Nanobody substitutions against Immunity protein 35

The target is Immunity protein 35 of a polymorphic toxin system from Actinocorallia, possibly a single domain of it.

Target sequence: MSRLEYLEDLGRELAGLGVGARVVSGEVPVLRVENPGPPVLDEVVGCEFGPGGALWFFWVGAGVLLAPVGEVGAARERVALVLAMAEGAES

Starting nanobody, numbered sequentially rather than by an antibody scheme: QVQLQESGGGLVQAGGSLRLSCAASGSVSGLNMLTWYRQAPGKQREWVATMFGENTKYYASSVEGRFTLSRDNAKNTVYLQMNSLKPEDTAVYYCNLLSSLRSYWGQGTQVTVSS

The predicted pose of the binder on its target:
């Protein structure tokens, strides 16, 4: 699967959690993830080679390594965790 | 707007060393994901190494142990130290910075390793 297709898979997983996300095509495609809290933050997930020379999802703005692209459920869970931390549990 | 400038390329004998620089200027908010690629004539661009955040570094297996990333935040610059160079390392080296809005590319710097 291509980088674009992997990002589309993650976008679908996030939609299942009610998290808005859209893939932005280009030479280096990215997934823009909408933070549901006010103010709305656009966050970027990249797809690039990482540990072991394998493709991984990267949460670029937060500096978080998410998961290998074959583990899309793990990536989804890490995104949800980062977004929950950004909102603050005691808002 | 971000501009990237690679430098440090040149001609070197096999076994030699070069240090490439990728300097970012303009509205730079950080160097959170900076990736080096290389492209030899007639070949597809290939991943070399990624600097992710302050301390996390990943390398292609063909260069691991020989190439080292480092950064100088005061200069918004990432370095690629290339040791034990081989003729197969000959390529134009490009840096890419992935930011929250888009990716940015440098113009490339030529590295030529003679046997």
């Amino acid at each position: 699967m291509s980088r674009l297709e992997y990002l589309e898979d993650l976008g679908r997983e996030l939609a299942g959690l009610g998290v808005g996300a859209r893939v932005v095509s280009g030479e280096v495609p990215v997934l823009r993830v909408e933070n549901p809290g006010p103010p709305v933050l656009d966050e970027v997930v990249g797809c690039e080679f990482g540990p072991g020379g394998a493709l991984w999802f990267f949460w670029v703005g937060a500096g978080v390594l998410l998961a290998p692209v074959g583990e899309v459920g793990a990536a989804r869970e890490r995104v949800a965790l980062v977004l929950a931390m950004a909102e603050g549990a005691e808002s | 707007q971000v501009q990237l400038q690679e430098s440090g390329g040149g001609l070197v004998q096999a076994g030699g060393s070069l240090r490439l620089s990728c300097a970012a200027s303009g509205s730079v908010s950080g160097l959170n994901m900076l990736t080096w690629y290389r492209q030899a004539p007639g070949k597809q661009r290939e991943w070399v190494a990624t600097m992710f955040g302050e301390n996390t570094k990943y390398y292609a297996s063909s260069v691991e142990g020989r190439f080292t990333l480092s950064r100088d935040n005061a200069k918004n610059t990432v370095y690629l130290q290339m040791n034990s160079l081989k003729p197969e390392d000959t390529a134009v080296y490009y840096c890419n910075l992935l930011s929250s809005l888009r990716s940015y590319w440098g113009q490339g710097t030529q590295v030529t390793v003679s046997s």

All structures and binding effects here are computed, not measured, and may be mistaken.

Q: Design 1 makes Phe52Leu, Tyr58Leu and Asn96Lys in the binder. Is a colleague right to expect poorer binding than with the starting design, our first reference?

A: Yes, predicted binding is far poorer, with no reliable pose. In the reference, CDR2's Phe52 rests against target Phe58, Gly63, Val64 and Leu65, and Tyr58 against target Gly50, Pro51 and Phe58. Leucines may cover this nonpolar surface less well than rings, though the new CDR3 charge could also matter.

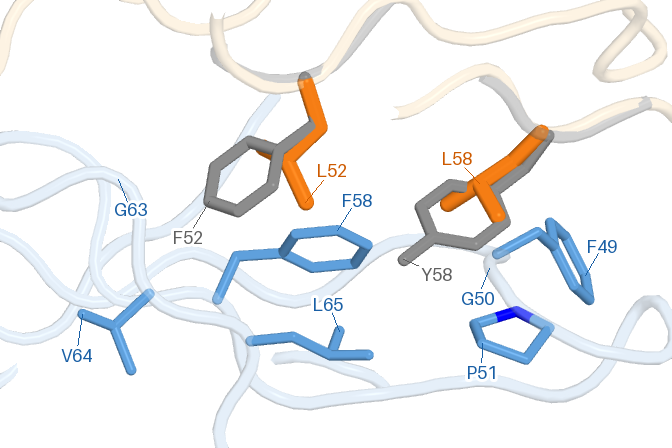
Phe52Leu and Tyr58Leu overlaid on the reference pose near target Pro51, Phe58 and Val64, with old side chains gray, new ones orange and target residues blue. Throughout, dashed lines are the polar contacts of just the one model drawn; a bond that most other predictions lack is treated as absent in the text.

Q: For design 2, with Thr50Trp, Phe52Asn and Leu101Gln, which way does binding move?

A: Neither way appreciably, by prediction, but the pose changes. Binder Trp50 reaches target Gly50, Pro51 and Leu65, Asn52 hydrogen-bonds to the backbone of target Gly63, and Gln101 meets target Val30. These contacts may offset the lost phenylalanine. The reference stays.

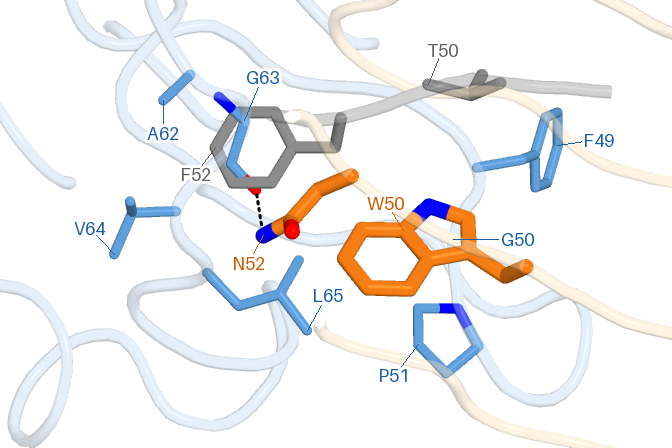
Phe52Asn and Thr50Trp with target Pro51, Gly63 and Leu65.

Q: Does design 3, with Thr35Ile, Leu98Asp and Leu101Lys, raise, lower or preserve binding?

A: It lowers predicted binding sharply, and no dependable pose emerges. Binder Leu98, in CDR3, normally sits against target Val30 and Val60, where a carboxylate would plausibly be costly to bury. The other two positions make only glancing contact in this reference.

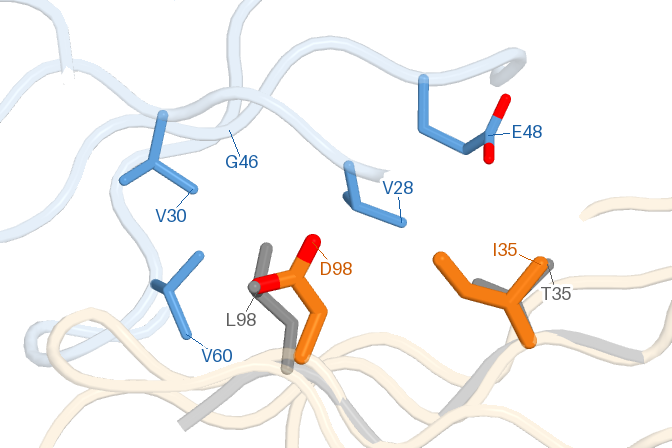
Leu98Asp and Thr35Ile overlaid on the reference pose near target Val30, Glu48 and Val60.

Q: Do Phe52Tyr and Leu101Phe, in design 4, damage binding?

A: They do; predicted binding suffers badly, and the pose is uncertain. Tyrosine's hydroxyl may fit poorly among the nonpolar target residues around binder position 52, or the ring at 101 may crowd target Arg32.

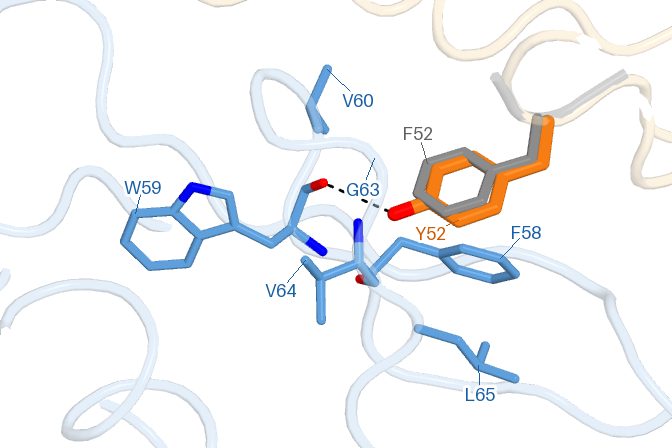
Phe52Tyr with target Phe58, Gly63, Val64 and Leu65.

Q: If built, would design 5, with Met33Ile, Tyr58Trp and Ser99Lys, beat the reference?

A: Most likely, yes, by prediction. Binder Ile33, in CDR1, keeps methionine's contacts with target Glu48, Phe58 and Val60. Trp58 keeps tyrosine's and adds target Leu65, while Lys99 has no lasting partner. Binder Leu31 also settles against target Gly61 and Ala62, and Leu101 against target Arg32. Wider nonpolar coverage may explain the gain, though no substitution is isolated. This becomes the reference.

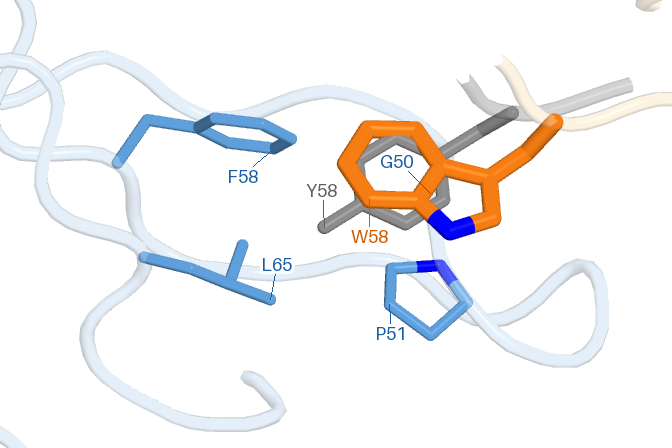
Tyr58Trp with target Gly50, Pro51, Phe58 and Leu65.

Q: Design 6 adds Thr50Tyr and Leu101Asp. Is it true that it binds more poorly?

A: Yes, much more poorly in the model, which cannot place it reliably. Binder Thr50 was hydrogen-bonded to the backbone of target Phe49, and Leu101 lay against target Arg32 and Val44. Losing either could matter. Bulk at 50 is not ruled out, since design 2 accommodates tryptophan in another pose.

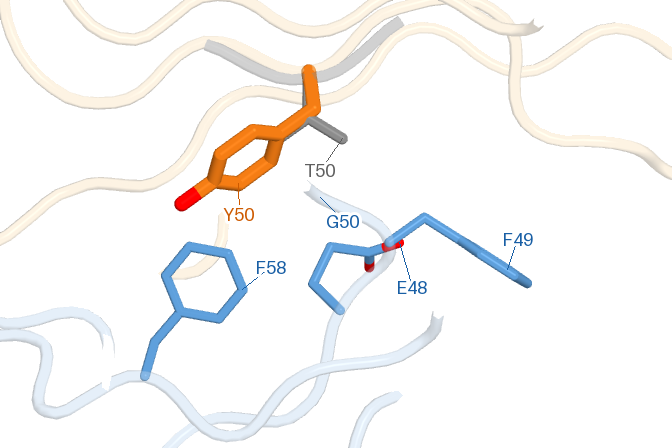
Thr50Tyr overlaid on the reference pose near target Glu48, Phe49 and Phe58.

Q: In which direction do Thr35Tyr and Ser103Val take binding in design 7?

A: Steeply downward, as computed, with no trustworthy pose. Binder Thr35 sits against target Glu48, and CDR3's Ser103 against target Val28. Both are small, and their replacements may need more room than these sites offer.

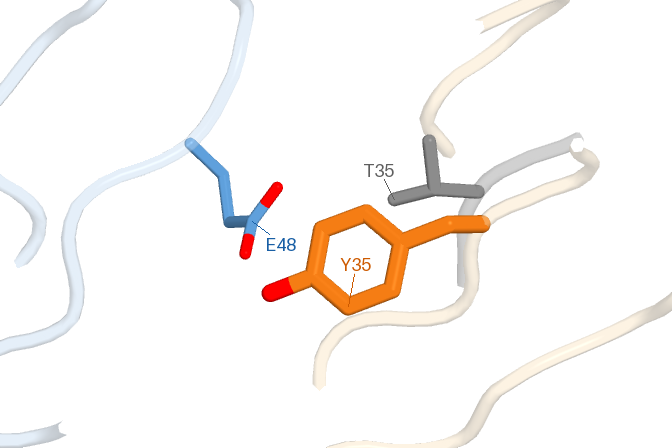
Thr35Tyr with target Glu48.

Q: Design 8 carries Leu31Lys and Trp58Arg. Is binding raised, lowered or preserved?

A: Predicted binding is greatly lowered, and the pose is unresolved. Binder Leu31 touched target Gly61, Ala62 and Gly63, while Trp58 covered the patch around target Pro51. Neither set of partners includes an acidic side chain, so the new positive charges may go uncompensated.

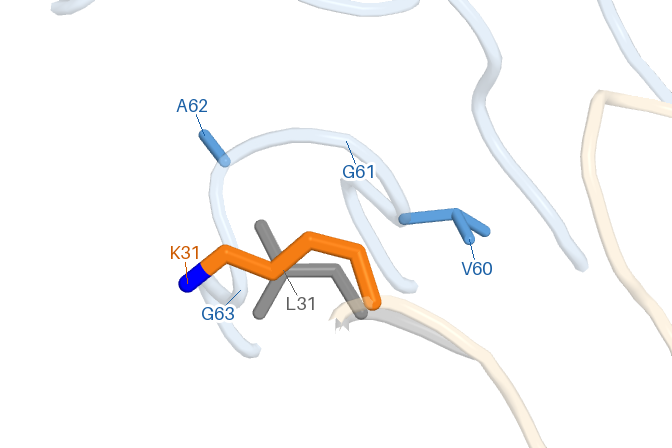
Leu31Lys overlaid on the reference pose near target Gly61, Ala62 and Gly63.

Q: Does design 9, with Phe52Leu and Ser103Glu, harm binding?

A: It does; predicted binding weakens. Binder Leu52 keeps target Phe58 and Gly63 but loses Val64. Glu103 gains hydrogen bonds to the backbone of target Glu27 and Val28, yet binder Trp105 loses its bond to that glutamate, and Leu31 leaves target Gly61. The new contacts apparently do not repay the losses.

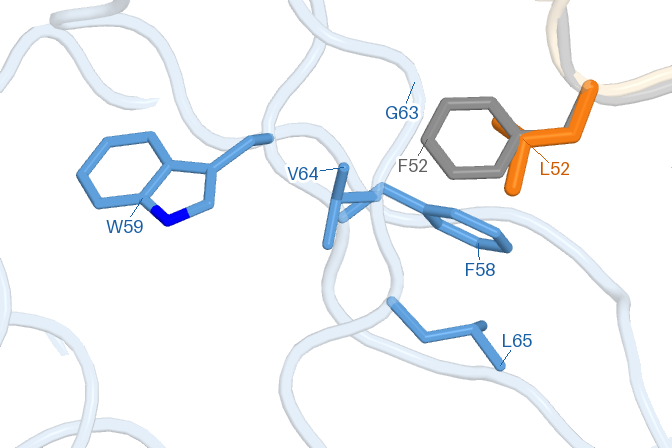
Phe52Leu with target Phe58, Gly63 and Val64.

Q: Would design 10, with Asn32Asp and Leu101Arg, outdo the reference?

A: Probably not; it is predicted to fall far short, without a credible pose. Binder Asn32 only brushes target Val60, but aspartate brings a charge to that nonpolar neighbor. Arginine at 101 could also be repelled by target Arg32.

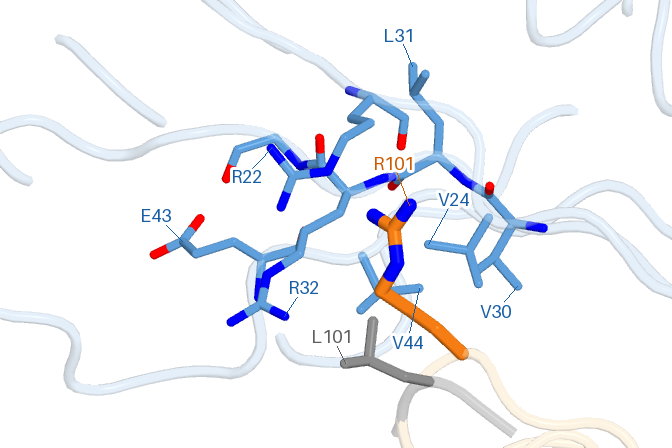
Leu101Arg overlaid on the reference pose near target Val30, Arg32 and Val44.

Q: A colleague expects design 11, with Phe52His and Ser103Leu, to bind more poorly. Do you agree?

A: Yes, the predicted drop is large. Both new residues keep their predecessors' partners, and binder Leu98 gains target Val60, while framework Tyr37 loses its hydrogen bond to target Arg3. These modest shifts hardly explain the drop, although histidine's polarity may suit its site less well.

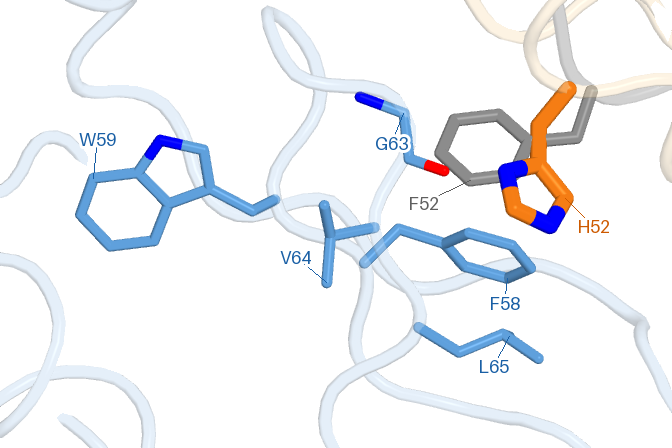
Phe52His with target Phe58, Gly63 and Val64.

Q: For design 12, with Leu31Gly and Ser100Gly, what is the direction of any change?

A: Upward: predicted binding improves. Binder position 31 gives up its contact with target Gly61 to Gly63 and only grazes Val60 and Gly61. Position 100 still just skims target Asp42 and Val44. The contacts do not explain the gain; glycine may let CDR1 or CDR3 settle more easily. This becomes the reference.

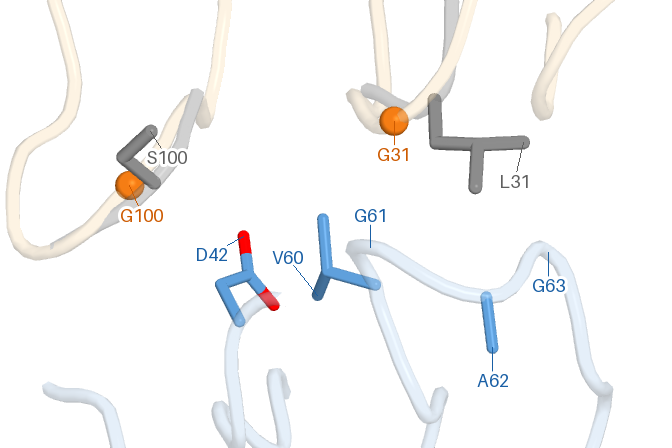
Leu31Gly and Ser100Gly with target Asp42, Val60 and Gly61.

Q: Do Gly31Leu and Ser103Leu, in design 13, raise, lower or preserve binding?

A: They lower it greatly in the prediction, leaving the pose in doubt. Design 5 accommodates Leu31, so suspicion falls more on binder Leu103, beside target Val28, which also appears in design 11.

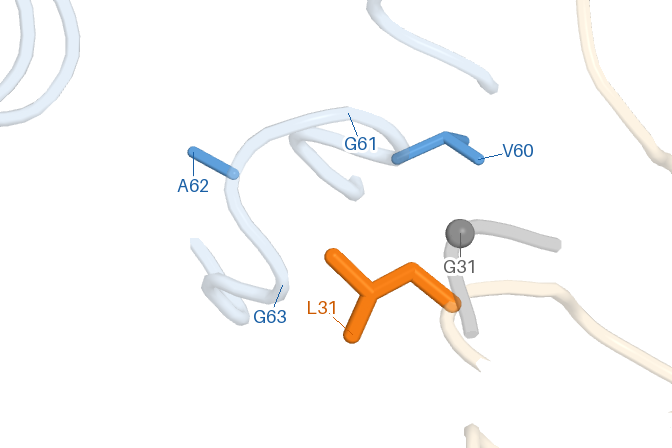
Gly31Leu with target Val60, Gly61, Ala62 and Gly63.

Q: Is binding damaged in design 14 by Thr50Glu and Phe52Tyr?

A: It is, severely, according to the model, which finds no convincing pose. Glutamate replaces the binder threonine bonded to target Phe49 and could repel nearby target Glu48. Tyr52 recurs from design 4, again without being tested alone.

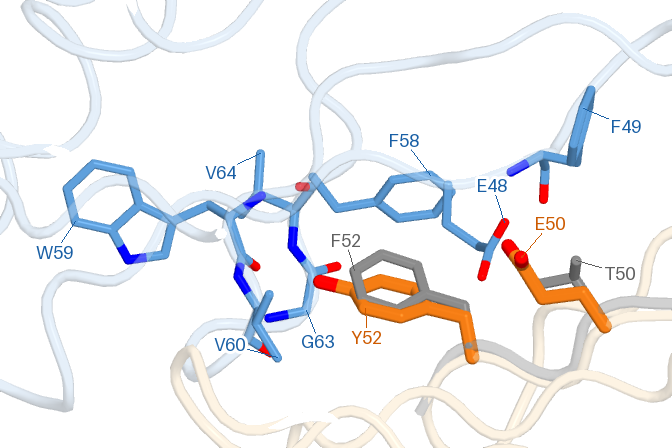
Phe52Tyr and Thr50Glu overlaid on the reference pose near target Glu48, Phe49 and Phe58.

Q: Assuming design 15 were built, with Gly31Tyr, Asn32Val and Phe52Trp, would it beat the reference?

A: Probably not; predicted binding is far weaker. Binder Tyr31 finds no steady partner, Val32 remains peripheral, and Trp52 trades target Val64 for Leu65. Target Glu48 loses its hydrogen bond from binder Thr35 and its packing with Tyr37, suggesting that the added bulk unsettles the center of the interface.

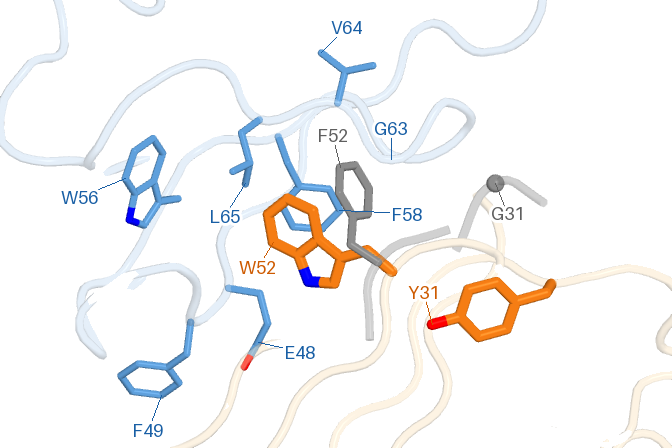
Phe52Trp and Gly31Tyr with target Glu48, Phe58 and Leu65.

Q: Is it true that design 16, with Thr35Lys and Ser103Tyr, binds more poorly?

A: Yes, far more poorly by prediction, with no dependable pose. Lysine might seem a natural partner for target Glu48, but binder Thr35 already hydrogen-bonds to it at close range, and a long side chain may not fit. Tyr103 could likewise crowd target Val28.

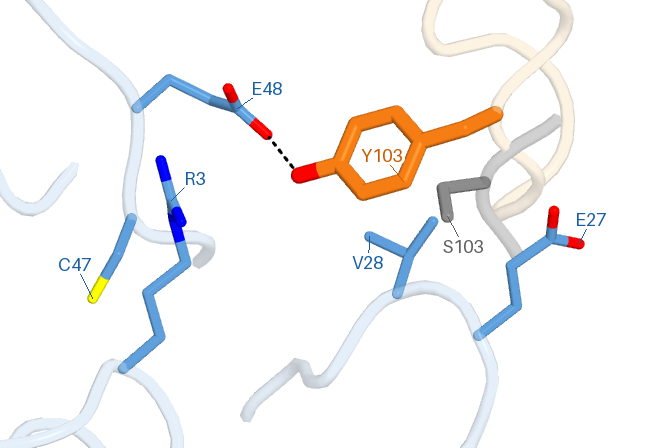
Ser103Tyr with target Arg3, Glu27 and Val28.

Q: Which way does binding go with Ile33Phe and Trp58Val in design 17?

A: Sharply downward in the computation, and the placement is unreliable. Phenylalanine may be too rigid for binder Ile33's niche among target Glu48, Phe58 and Val60. Valine is probably too short to span target Pro51, Phe58 and Leu65.

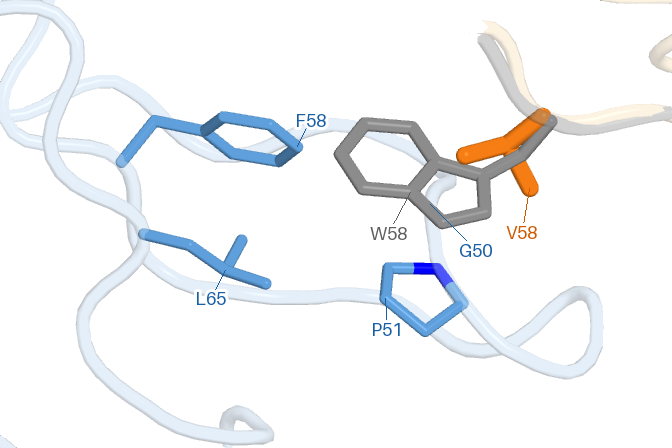
Trp58Val overlaid on the reference pose near target Pro51, Phe58 and Leu65.

Q: Does design 18, with Trp58Tyr, Gly100Ser and Ser103Leu, raise, lower or preserve binding?

A: It lowers predicted binding greatly, and no firm pose results. The first two substitutions restore starting residues, possibly surrendering earlier gains such as the reach to target Leu65. Leu103 again accompanies a large loss.

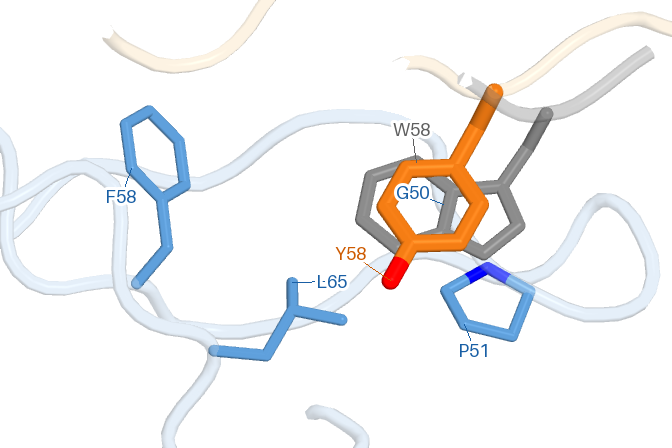
Trp58Tyr with target Pro51, Phe58 and Leu65.

Q: Do Phe52Leu, Trp58Tyr and Gly100Leu, in design 19, damage binding?

A: They do; predicted binding suffers heavily. Binder Leu52 loses target Val64, Tyr58 loses target Phe58 and Leu65, and Leu100 adds no firm contact. Gly31 gains a backbone hydrogen bond to target Gly61, but Ile33 slips from target Val60 and Tyr37 loses its packing with target Glu48. Shrinking both CDR2 side chains plausibly loosens the interface.

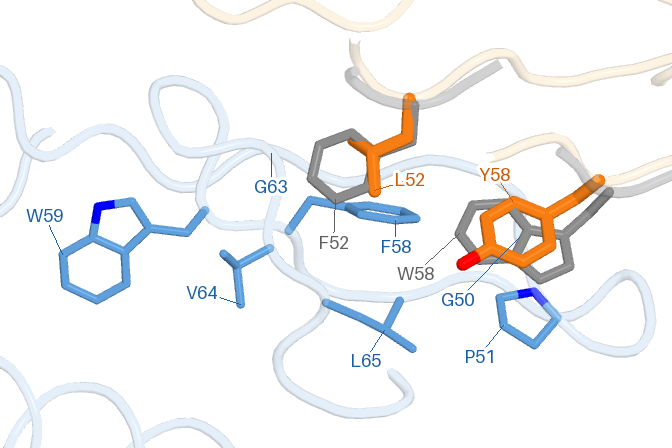
Phe52Leu and Trp58Tyr with target Phe58, Val64 and Leu65.

The best overall is design 12, carrying Leu31Gly, Met33Ile, Tyr58Trp, Ser99Lys and Ser100Gly. Its interface is modelled with confidence, and its predicted binding is far better than the starting design's.

Final sequence: QVQLQESGGGLVQAGGSLRLSCAASGSVSGGNILTWYRQAPGKQREWVATMFGENTKWYASSVEGRFTLSRDNAKNTVYLQMNSLKPEDTAVYYCNLLKGLRSYWGQGTQVTVSS

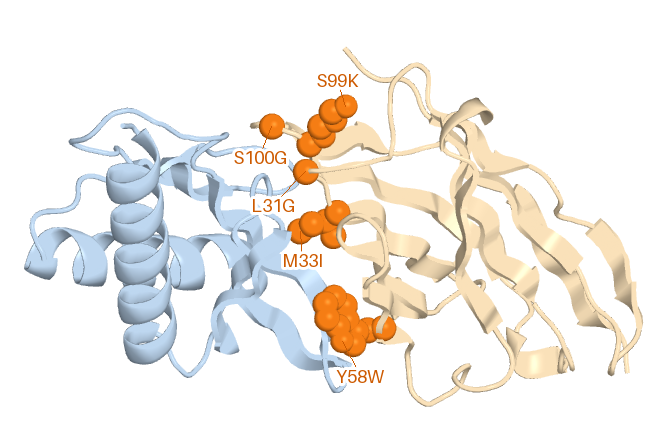
The final complex, with the target pale blue, the binder pale orange and side chains that differ from the start as orange spheres.

For this target, the predictions favor broad nonpolar coverage around its Phe58, supplied by binder Ile33, Phe52 and Trp58. Beside that patch, they favor compact hydrogen-bonding residues: binder Thr35 at target Glu48, and Thr50 at the backbone of target Phe49. The framework contributes too, with Tyr37 bonding to target Arg3 and Glu48, Trp47 resting against target Phe49 and Gly53, and Trp105 bonding to target Glu27.

In CDR3, the predictions favor leucines at 98 and 101, facing target Val30 and the Arg32 and Val44 pair, and a small serine at 103 beside target Val28. Glycines at binder positions 31 and 100 are favored together. Designs fare worse with charges on the nonpolar patches, larger residues at 35 or 103, or replacements for Phe52, except for asparagine in design 2's different pose. Because substitutions always come in groups, each preference remains an inference.